Recognition of an acidic antitoxin surface by an antibody Fv

A surface crowded with carboxylates poses a problem of compensation: a binder that strips water from these groups must offer something in return, while also fitting the nonpolar side chains and exposed backbone between them. Such a site occurs on the target here, a HicB-like antitoxin domain-containing protein from a toxin-antitoxin system of Pseudomonadota.

Target sequence: MVNLSQYPFEIRPLDEEEGGGFLITFPDFSECISDGETQEEAIRNGLDALRETIAALESTGHPVPEPNSWPVGWIKR

Starting Fv: VH: EVQLVQSGAEVKKPGASVKVSCKASGYTFTIYDMHWVRQAPGQGLEWIGYIKPVNGYATYRRKFQGRVTMTADTSTSTVYMELSSLRSEDTAVYYCARLSLDIFALDYWGQGTLVTVSS VL: DVQVTQSPSSLSASVGDRVTITCRSSQSIPKSDRYNTLSWYLHKPGKAPQLLIYETSNRASGVPDRFSGSGSGTDFTLTISSLQPEDFATYYCQQSRIRPSTFGQGTKVEIK

Structure prediction before any mutation:
């Protein structure tokens, strides 16, 4: 069982035109995000999404990114 | 093959509630958010909200807050949308649609469910 | 609230014509935010909407080369280079966000 607490995450507020609340992203995963009305809710939702993303990768035989591995090309410009 | 299959048409009176189902197949249900969008006769598409099936977290467009409830049943890969206190202007085709994070767009849609509200 | 406005609301065209539909957001859509994007959908009566273009200019799987998207900031376009009989439909742009997500009012493309 992978230790979820080893993966860093980033939280930013969503502005009024984004509907408010908070966005959570996981730098080691390009496709794992969530949100919530409060920071606590966003973290909870994010960890749930992270757990399921890891389970899906494991069940299909794909490698799970290591903590702090940040895939090449993660930041596009 | 990704498929979203919705429940059949409903006819309701003002003040009633309707619950529309959307059964997903062909993908990992828990990791994709499910959105709901409607189209009233002669009108464009209107976004209602979404649910995260993984934990049931849902959020709704402000105008629907208090009248709409979305739920998910992971054992059947089915999302439900319930709209209460129906009015004639709620007559519309209701669609479920899956959000793909890869492209951040609604890539697969259900066939639509006509809800008619009439006295 | 963010508004997304399409132009024109309807148009008449013939098979083979080049068609351009515009979409304007009341707020600039930053290129650096992958969770605030512009997409295009095709919708025919009695059918589900179909994704055509995501992230401004990328064609969805199975979408013919005659469809292209472009734009930046607040102004975006969908172009159909040579209109085919199956392209007579209503087209919607969408600003996809965490919440709310907003559709344009639609552009109906009719046979002349």
């Amino acid at each position: 069982m992978v230790n979820l607490s080893q993966y860093p995450f980033e939280i930013r507020p969503l502005d009024e035109e984004e509907g408010g609340g908070f966005l959570i992203t996981f730098p080691d995963f390009s496709e794992c995000i969530s949100d919530g009305e409060t920071q606590e809710e966003a973290i909870r939702n994010g960890l749930d999404a992270l757990r399921e993303t890891i389970a899906a990768l494991e069940s299909t035989g794909h490698p799970v990114p290591e903590p702090n591995s940040w895939p090449v090309g993660w930041i596009k410009r | 093959e990704v498929q979203l299959v919705q429940s059949g048409a409903e006819v309701k009176k003002p003040g009633a509630s309707v619950k529309v189902s959307c059964k997903a197949s062909g993908y990992t249900f828990t990791i994709y958010d499910m959105h709901w969008v409607r189209q009233a006769p002669g009108q464009g598409l209107e976004w209602i909200g979404y649910i995260k099936p993984v934990n049931g977290y849902a959020t709704y467009r402000r105008k629907f807050q208090g009248r709409v409830t979305m739920t998910a049943d992971t054992s059947t890969s089915t999302v439900y949308m319930e709209l209460s206190s129906l009015r004639s202007e709620d007559t519309a085709v209701y669609y479920c649609a899956r959000l793909s994070l890869d492209i951040f767009a609604l890539d697969y849609w259900g066939q639509g469910t006509l809800v008619t509200v009439s006295s | 609230d963010v508004q997304v406005t399409q132009s024109p609301s309807s148009l008449s065209a013939s098979v083979g014509d080049r068609v351009t539909i515009t979409c304007r957001s009341s707020q600039s859509i930053p290129k650096s935010d992958r969770y605030n994007t512009l997409s295009w959908y095709l919708h025919k009566p009695g059918k589900a909407p179909q994704l055509l273009i995501y992230e401004t200019s990328n064609r969805a799987s199975g979408v013919p080369d005659r469809f292209s998207g472009s734009g930046s900031g607040t102004d975006f376009t969908l172009t159909i280079s040579s209109l085919q009989p199956e392209d007579f439909a209503t087209y919607y742009c969408q600003q996809s966000r965490i919440r709310p997500s907003t559709f344009g009012q639609g552009t109906k493309v009719e046979i002349k």

Residues are numbered sequentially along each chain, not by an antibody scheme. All structures and outcomes here are computed, with each verdict resting on a predicted interface and none on an experiment.

At the start, heavy-chain CDR-H2 meets the target strand carrying S34 and D35 and the helix carrying D48 and E52. The light chain covers the target's E17 and E18 and a largely nonpolar patch formed by L14, L23, T25 and I33. Each design is made from the current lead, the best so far, and compared with it.

1. Heavy-chain D102N + light-chain R97S gives a predicted gain and becomes the current lead. Heavy-chain N102 rests against target E31, which the aspartate only grazed, plausibly because a neutral amide approaches a carboxylate more easily. Light-chain S97 hydrogen-bonds to the target's E18 backbone, replacing the arginine's bond to the E17 backbone and its packing against both glutamates. Heavy-chain K52 also gains a salt bridge to target D35, while heavy-chain Y57 leaves that residue. Neither mutation can be credited alone.

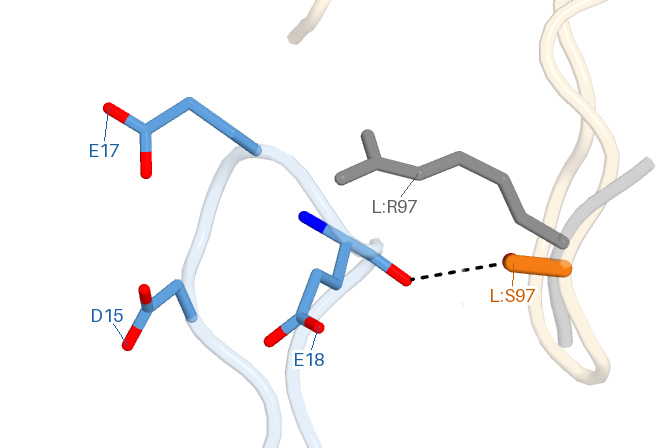
Light-chain R97S beside target D15, E17 and E18, with the old side chain gray, the new one orange and target residues blue. Dashes in these pictures mark polar contacts in a single prediction; the text goes by what most predictions agree on, which may be fewer bonds.

2. Light-chain S97Y makes predicted binding much weaker. The serine hydrogen-bonds to the backbone of target E18, and a phenol ring may be too bulky for that spot. The variant yields no reliable model of the complex, so crowding remains an inference.

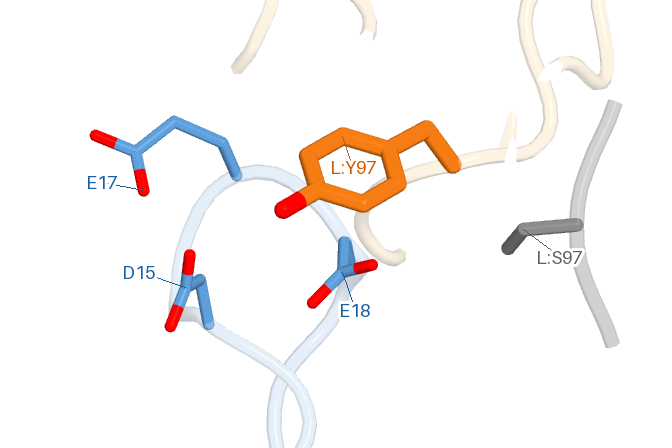
Light-chain S97Y, overlaid on the earlier pose, with target D15, E17 and E18.

3. Heavy-chain F104L + light-chain R99E brings a large predicted loss. In the current lead, heavy-chain F104 lies against target I33, and light-chain R99 forms salt bridges with target D35 and E37 and a hydrogen bond to the G20 backbone. The variant cannot be placed with confidence. Repulsion between the new glutamate and those carboxylates is a likely cause, though losing the aromatic ring may contribute.

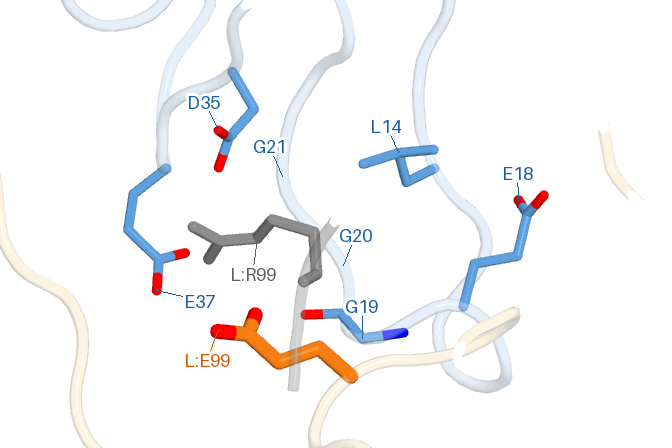
Light-chain R99E, overlaid on the earlier pose, with target L14, G20, D35 and E37.

4. With heavy-chain Y32N + light-chain N36E, predicted affinity increases, and both mutations are carried forward. Light-chain N36 touches target E18, whereas the glutamate forms a salt bridge with target R12, a basic residue amid the acids. Heavy-chain position 32 gives up only a glancing contact with target E31. The new ion pair is the more evident explanation, but this design does not isolate it.

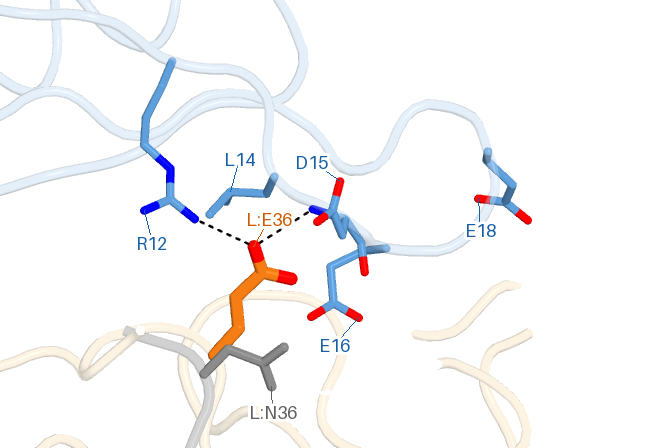
Light-chain N36E with target R12, L14, D15, E16 and E18.

5. Predicted affinity decreases sharply with heavy-chain V54R + light-chain R99Y. Heavy-chain V54 fits against D48 and E52 of the target helix, where an arginine would suit the charge but perhaps not the space. Tyrosine at light-chain 99 cannot reproduce the salt bridges to target D35 and E37. With no dependable structure for the variant, either change could be responsible.

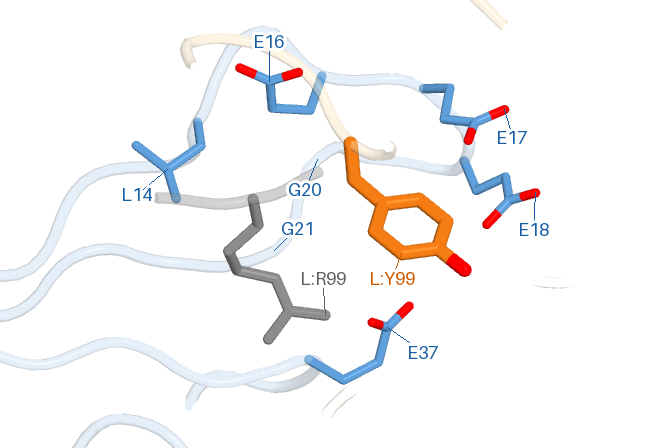
Light-chain R99Y, overlaid on the earlier pose, with target L14, E18, G20 and E37.

6. Heavy-chain N55T + light-chain R99W also produces a large predicted loss. Heavy-chain N55 hydrogen-bonds to target N45 and D48, which a shorter, branched threonine may fail to reach. Tryptophan offers ample surface at light-chain 99 but no charge for target D35 and E37. The binding geometry is again uncertain. Each of these R99 replacements removes the positive charge, though each also has a companion mutation.

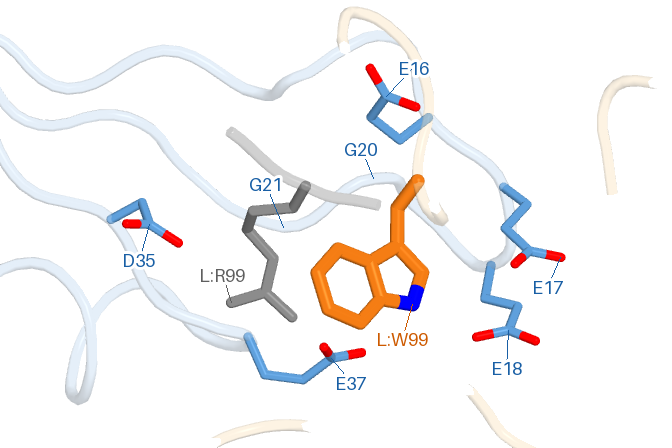
Light-chain R99W, overlaid on the earlier pose, with target E18, G20, D35 and E37.

7. For light-chain D33Y + Y35Q, predicted binding is far weaker. The original tyrosine covers target L23, T25 and I33, while the glutamine finds no lasting partner. The new tyrosine at position 33 reaches target T25, I33 and W74, but the Fv shifts, and target R12 loses its salt bridges to both light-chain D33 and E36. A relocated ring apparently does not make up for the original arrangement of packing and ion pairs.

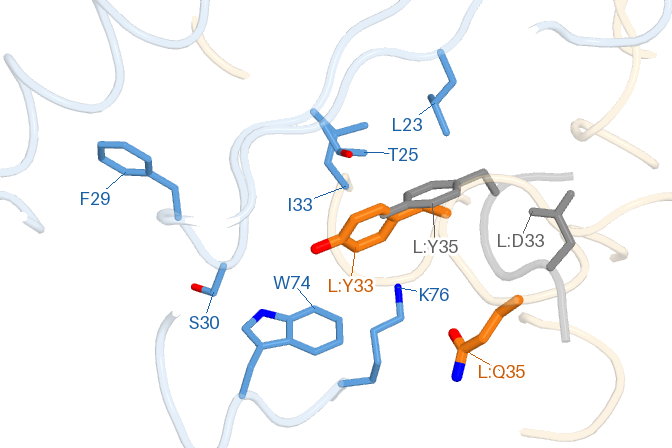
Light-chain D33Y + Y35Q, with the old binder overlaid on the new pose, near target L23, T25, I33 and W74.

8. Heavy-chain K52D + light-chain S96D leads to a steep predicted loss. Heavy-chain K52 hydrogen-bonds to target S34 and pairs with target D35, whereas light-chain S96 has no persistent contact. No trustworthy pose emerges. Charge reversal beside D35 is the simplest reading, although a second added carboxylate may also be unwelcome near so acidic a surface.

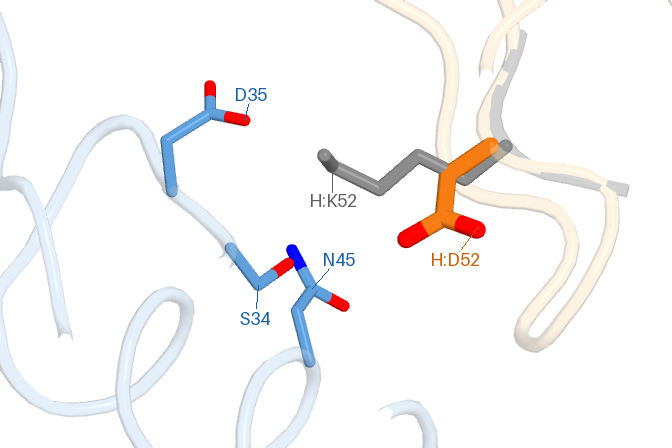
Heavy-chain K52D, overlaid on the earlier pose, with target S34, D35 and N45.

9. Light-chain P100L makes predicted binding much stronger, and this design becomes the current lead. The proline only brushes target E17, while the leucine settles against target G19, where the lack of a side chain leaves the backbone accessible. Nearby, light-chain S97 and I98 gain packing against target E18 and L14 respectively, although heavy-chain F104 loses touch with target I33. The benefit may come from leucine's reach, from freeing CDR-L3 of proline's constraint, or from both.

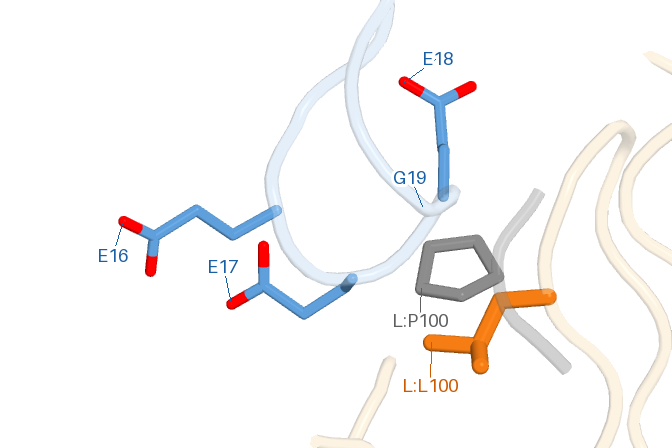
Light-chain P100L with target E16, E17, E18 and G19.

10. Heavy-chain N32F leaves predicted affinity essentially unchanged and is not kept. Neither side chain holds a contact with the target, which probably explains why such different residues serve equally. Added packing between heavy-chain L101 and target I33 brings no clear advantage.

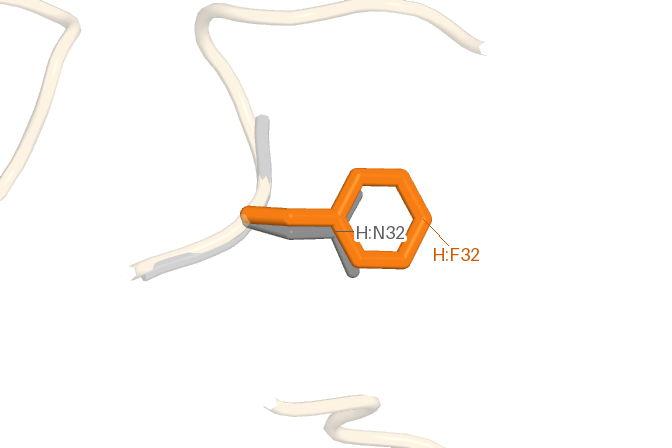
Heavy-chain N32F, with no target residue close enough to be drawn.

11. Light-chain Q27R + Y35F is predicted to be about neutral, so the current lead stands. The glutamine lies against target E17, and the arginine forms salt bridges with target D15, E17 and E18. The phenylalanine retains target L23 and I33 and adds T25 and K76, suggesting that the ring matters more than the hydroxyl. The contacts do not explain why no gain follows; the cost of desolvating the charges may offset their attraction.

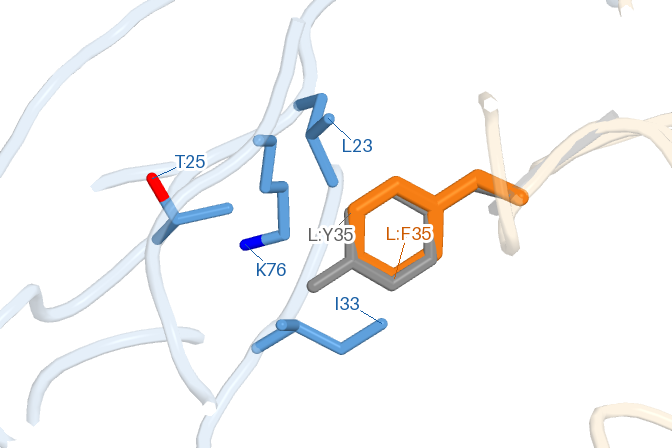
Light-chain Y35F with target L23, T25, I33 and K76.

12. Heavy-chain N55Q causes a large predicted loss. Asparagine hydrogen-bonds to target N45 and D48. Glutamine, one methylene longer, touches both but bonds only to the N45 backbone. Heavy-chain K52 also loses its hydrogen bond to target S34, and heavy-chain V54 its contact with target D48. The extra length seems to misplace the amide and unsettle its neighbours.

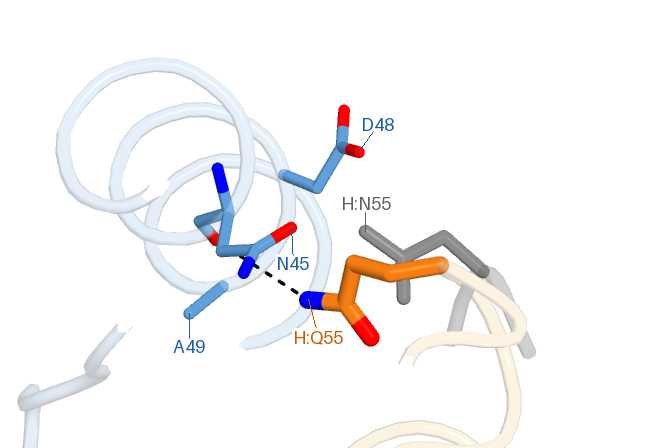
Heavy-chain N55Q with target N45, D48 and A49.

13. With heavy-chain N55K, predicted binding stays about level, and the asparagine is retained. Lysine exchanges the amide's hydrogen bonds for a salt bridge to target D48, while coming close to the like charge of target R51. A longer side chain therefore appears acceptable if it keeps a polar interaction with D48.

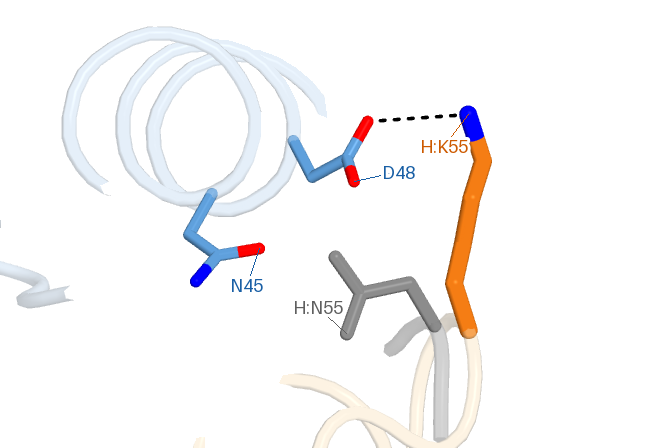
Heavy-chain N55K with target N45 and D48.

14. Light-chain S32E yields no appreciable predicted change and is not adopted. Neither serine nor glutamate engages the target steadily. Light-chain E36 now lies near the like charge of target D15, with no evident penalty.

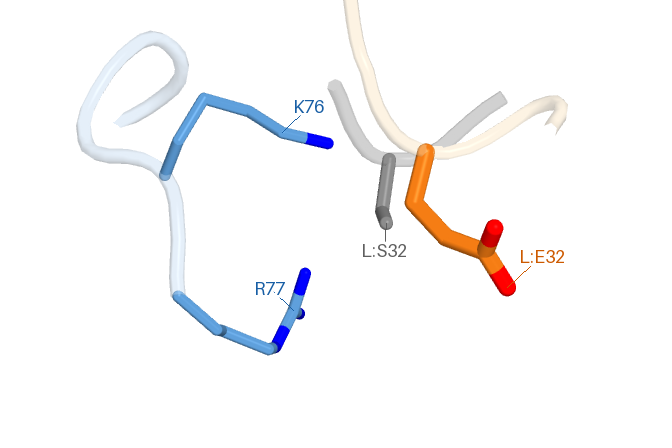
Light-chain S32E with target K76 and R77.

15. Predicted affinity decreases greatly with heavy-chain N55F. The ring leans on target D48 but cannot supply the asparagine's hydrogen bonds. Heavy-chain K52 also parts from target N45, and heavy-chain Y57 loses its hydrogen bond to target E41. Together with the glutamine and lysine designs, this suggests that D48 needs a polar partner and that packing alone is insufficient.

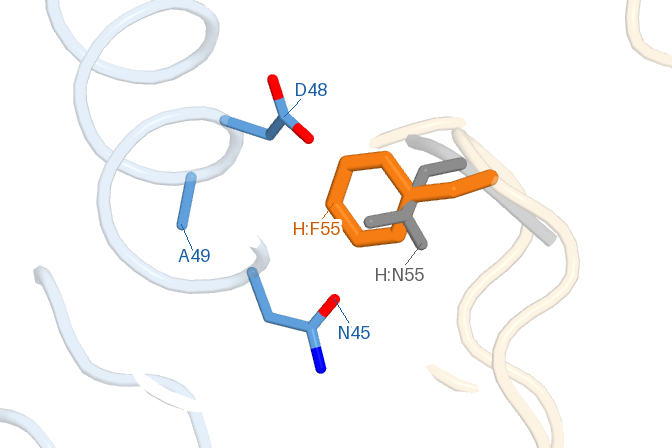
Heavy-chain N55F with target N45, D48 and A49.

16. Light-chain D33N + L100P leaves predicted binding much weaker. The asparagine scarcely reaches target R12, with which the aspartate forms a salt bridge. The proline gives up leucine's contact with target G19, and light-chain E36 and S97 lose their packing against target E18. Reversing the mutation of design 9 could explain much of the loss, so the cost of D33N is uncertain.

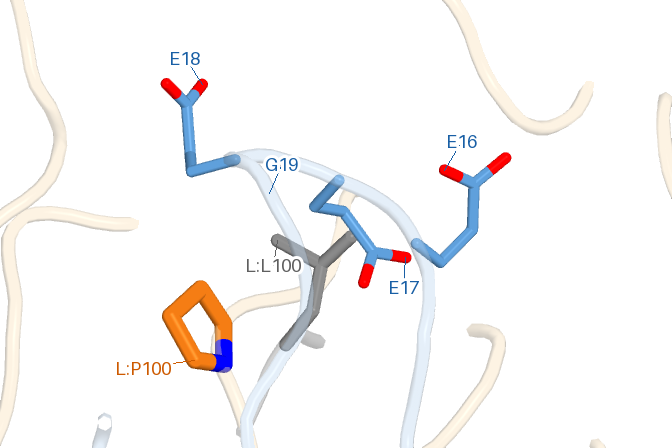
Light-chain L100P with target E16, E17, E18 and G19.

The best of the series is design 9, with predicted binding much stronger than that of the starting Fv and a confidently modelled interface. It carries heavy-chain Y32N + D102N and light-chain N36E + R97S + P100L.

Final Fv: VH: EVQLVQSGAEVKKPGASVKVSCKASGYTFTINDMHWVRQAPGQGLEWIGYIKPVNGYATYRRKFQGRVTMTADTSTSTVYMELSSLRSEDTAVYYCARLSLNIFALDYWGQGTLVTVSS VL: DVQVTQSPSSLSASVGDRVTITCRSSQSIPKSDRYETLSWYLHKPGKAPQLLIYETSNRASGVPDRFSGSGSGTDFTLTISSLQPEDFATYYCQQSSIRLSTFGQGTKVEIK

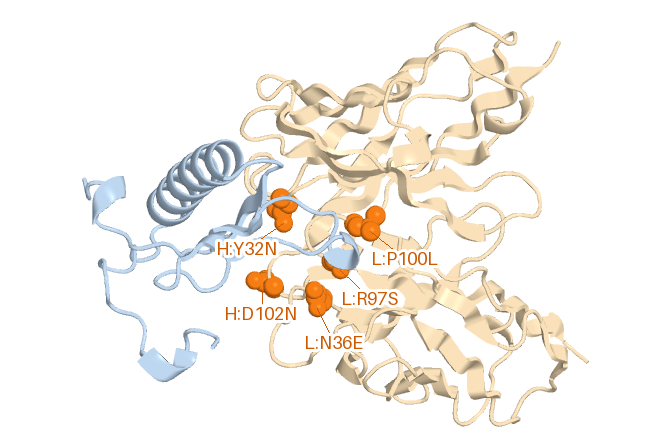
The whole final complex, with the target pale blue, the binder pale orange and the side chains that differ from the start shown as orange spheres.

The predictions favor charges matched to particular partners. Heavy-chain K52 and light-chain R99 converge on target D35, with R99 also engaging target E37 and the backbone of the glycine-rich loop. Target R12 is met by an acid in CDR-L1, light-chain D33 in the final model. Support for these charges comes from contacts and paired mutations, so their individual worth is inferred.

Single mutations speak more directly. Light-chain 100 favors leucine over proline against target G19. Heavy-chain 55 favors a side chain that bonds to target D48, with asparagine and lysine about equal. The models also point to an aromatic ring at light-chain 35 over target L23 and I33, a small residue at light-chain 97 and, less certainly, a neutral one at heavy-chain 102.

The changes to avoid, on these predictions, are removal or reversal of the positive charges facing target D35, tyrosine at light-chain 97, proline at light-chain 100, and glutamine or phenylalanine at heavy-chain 55. Little is expected from positions without steady contacts, such as 32 in either chain, and extra salt bridges around target E17 do not guarantee a predicted gain.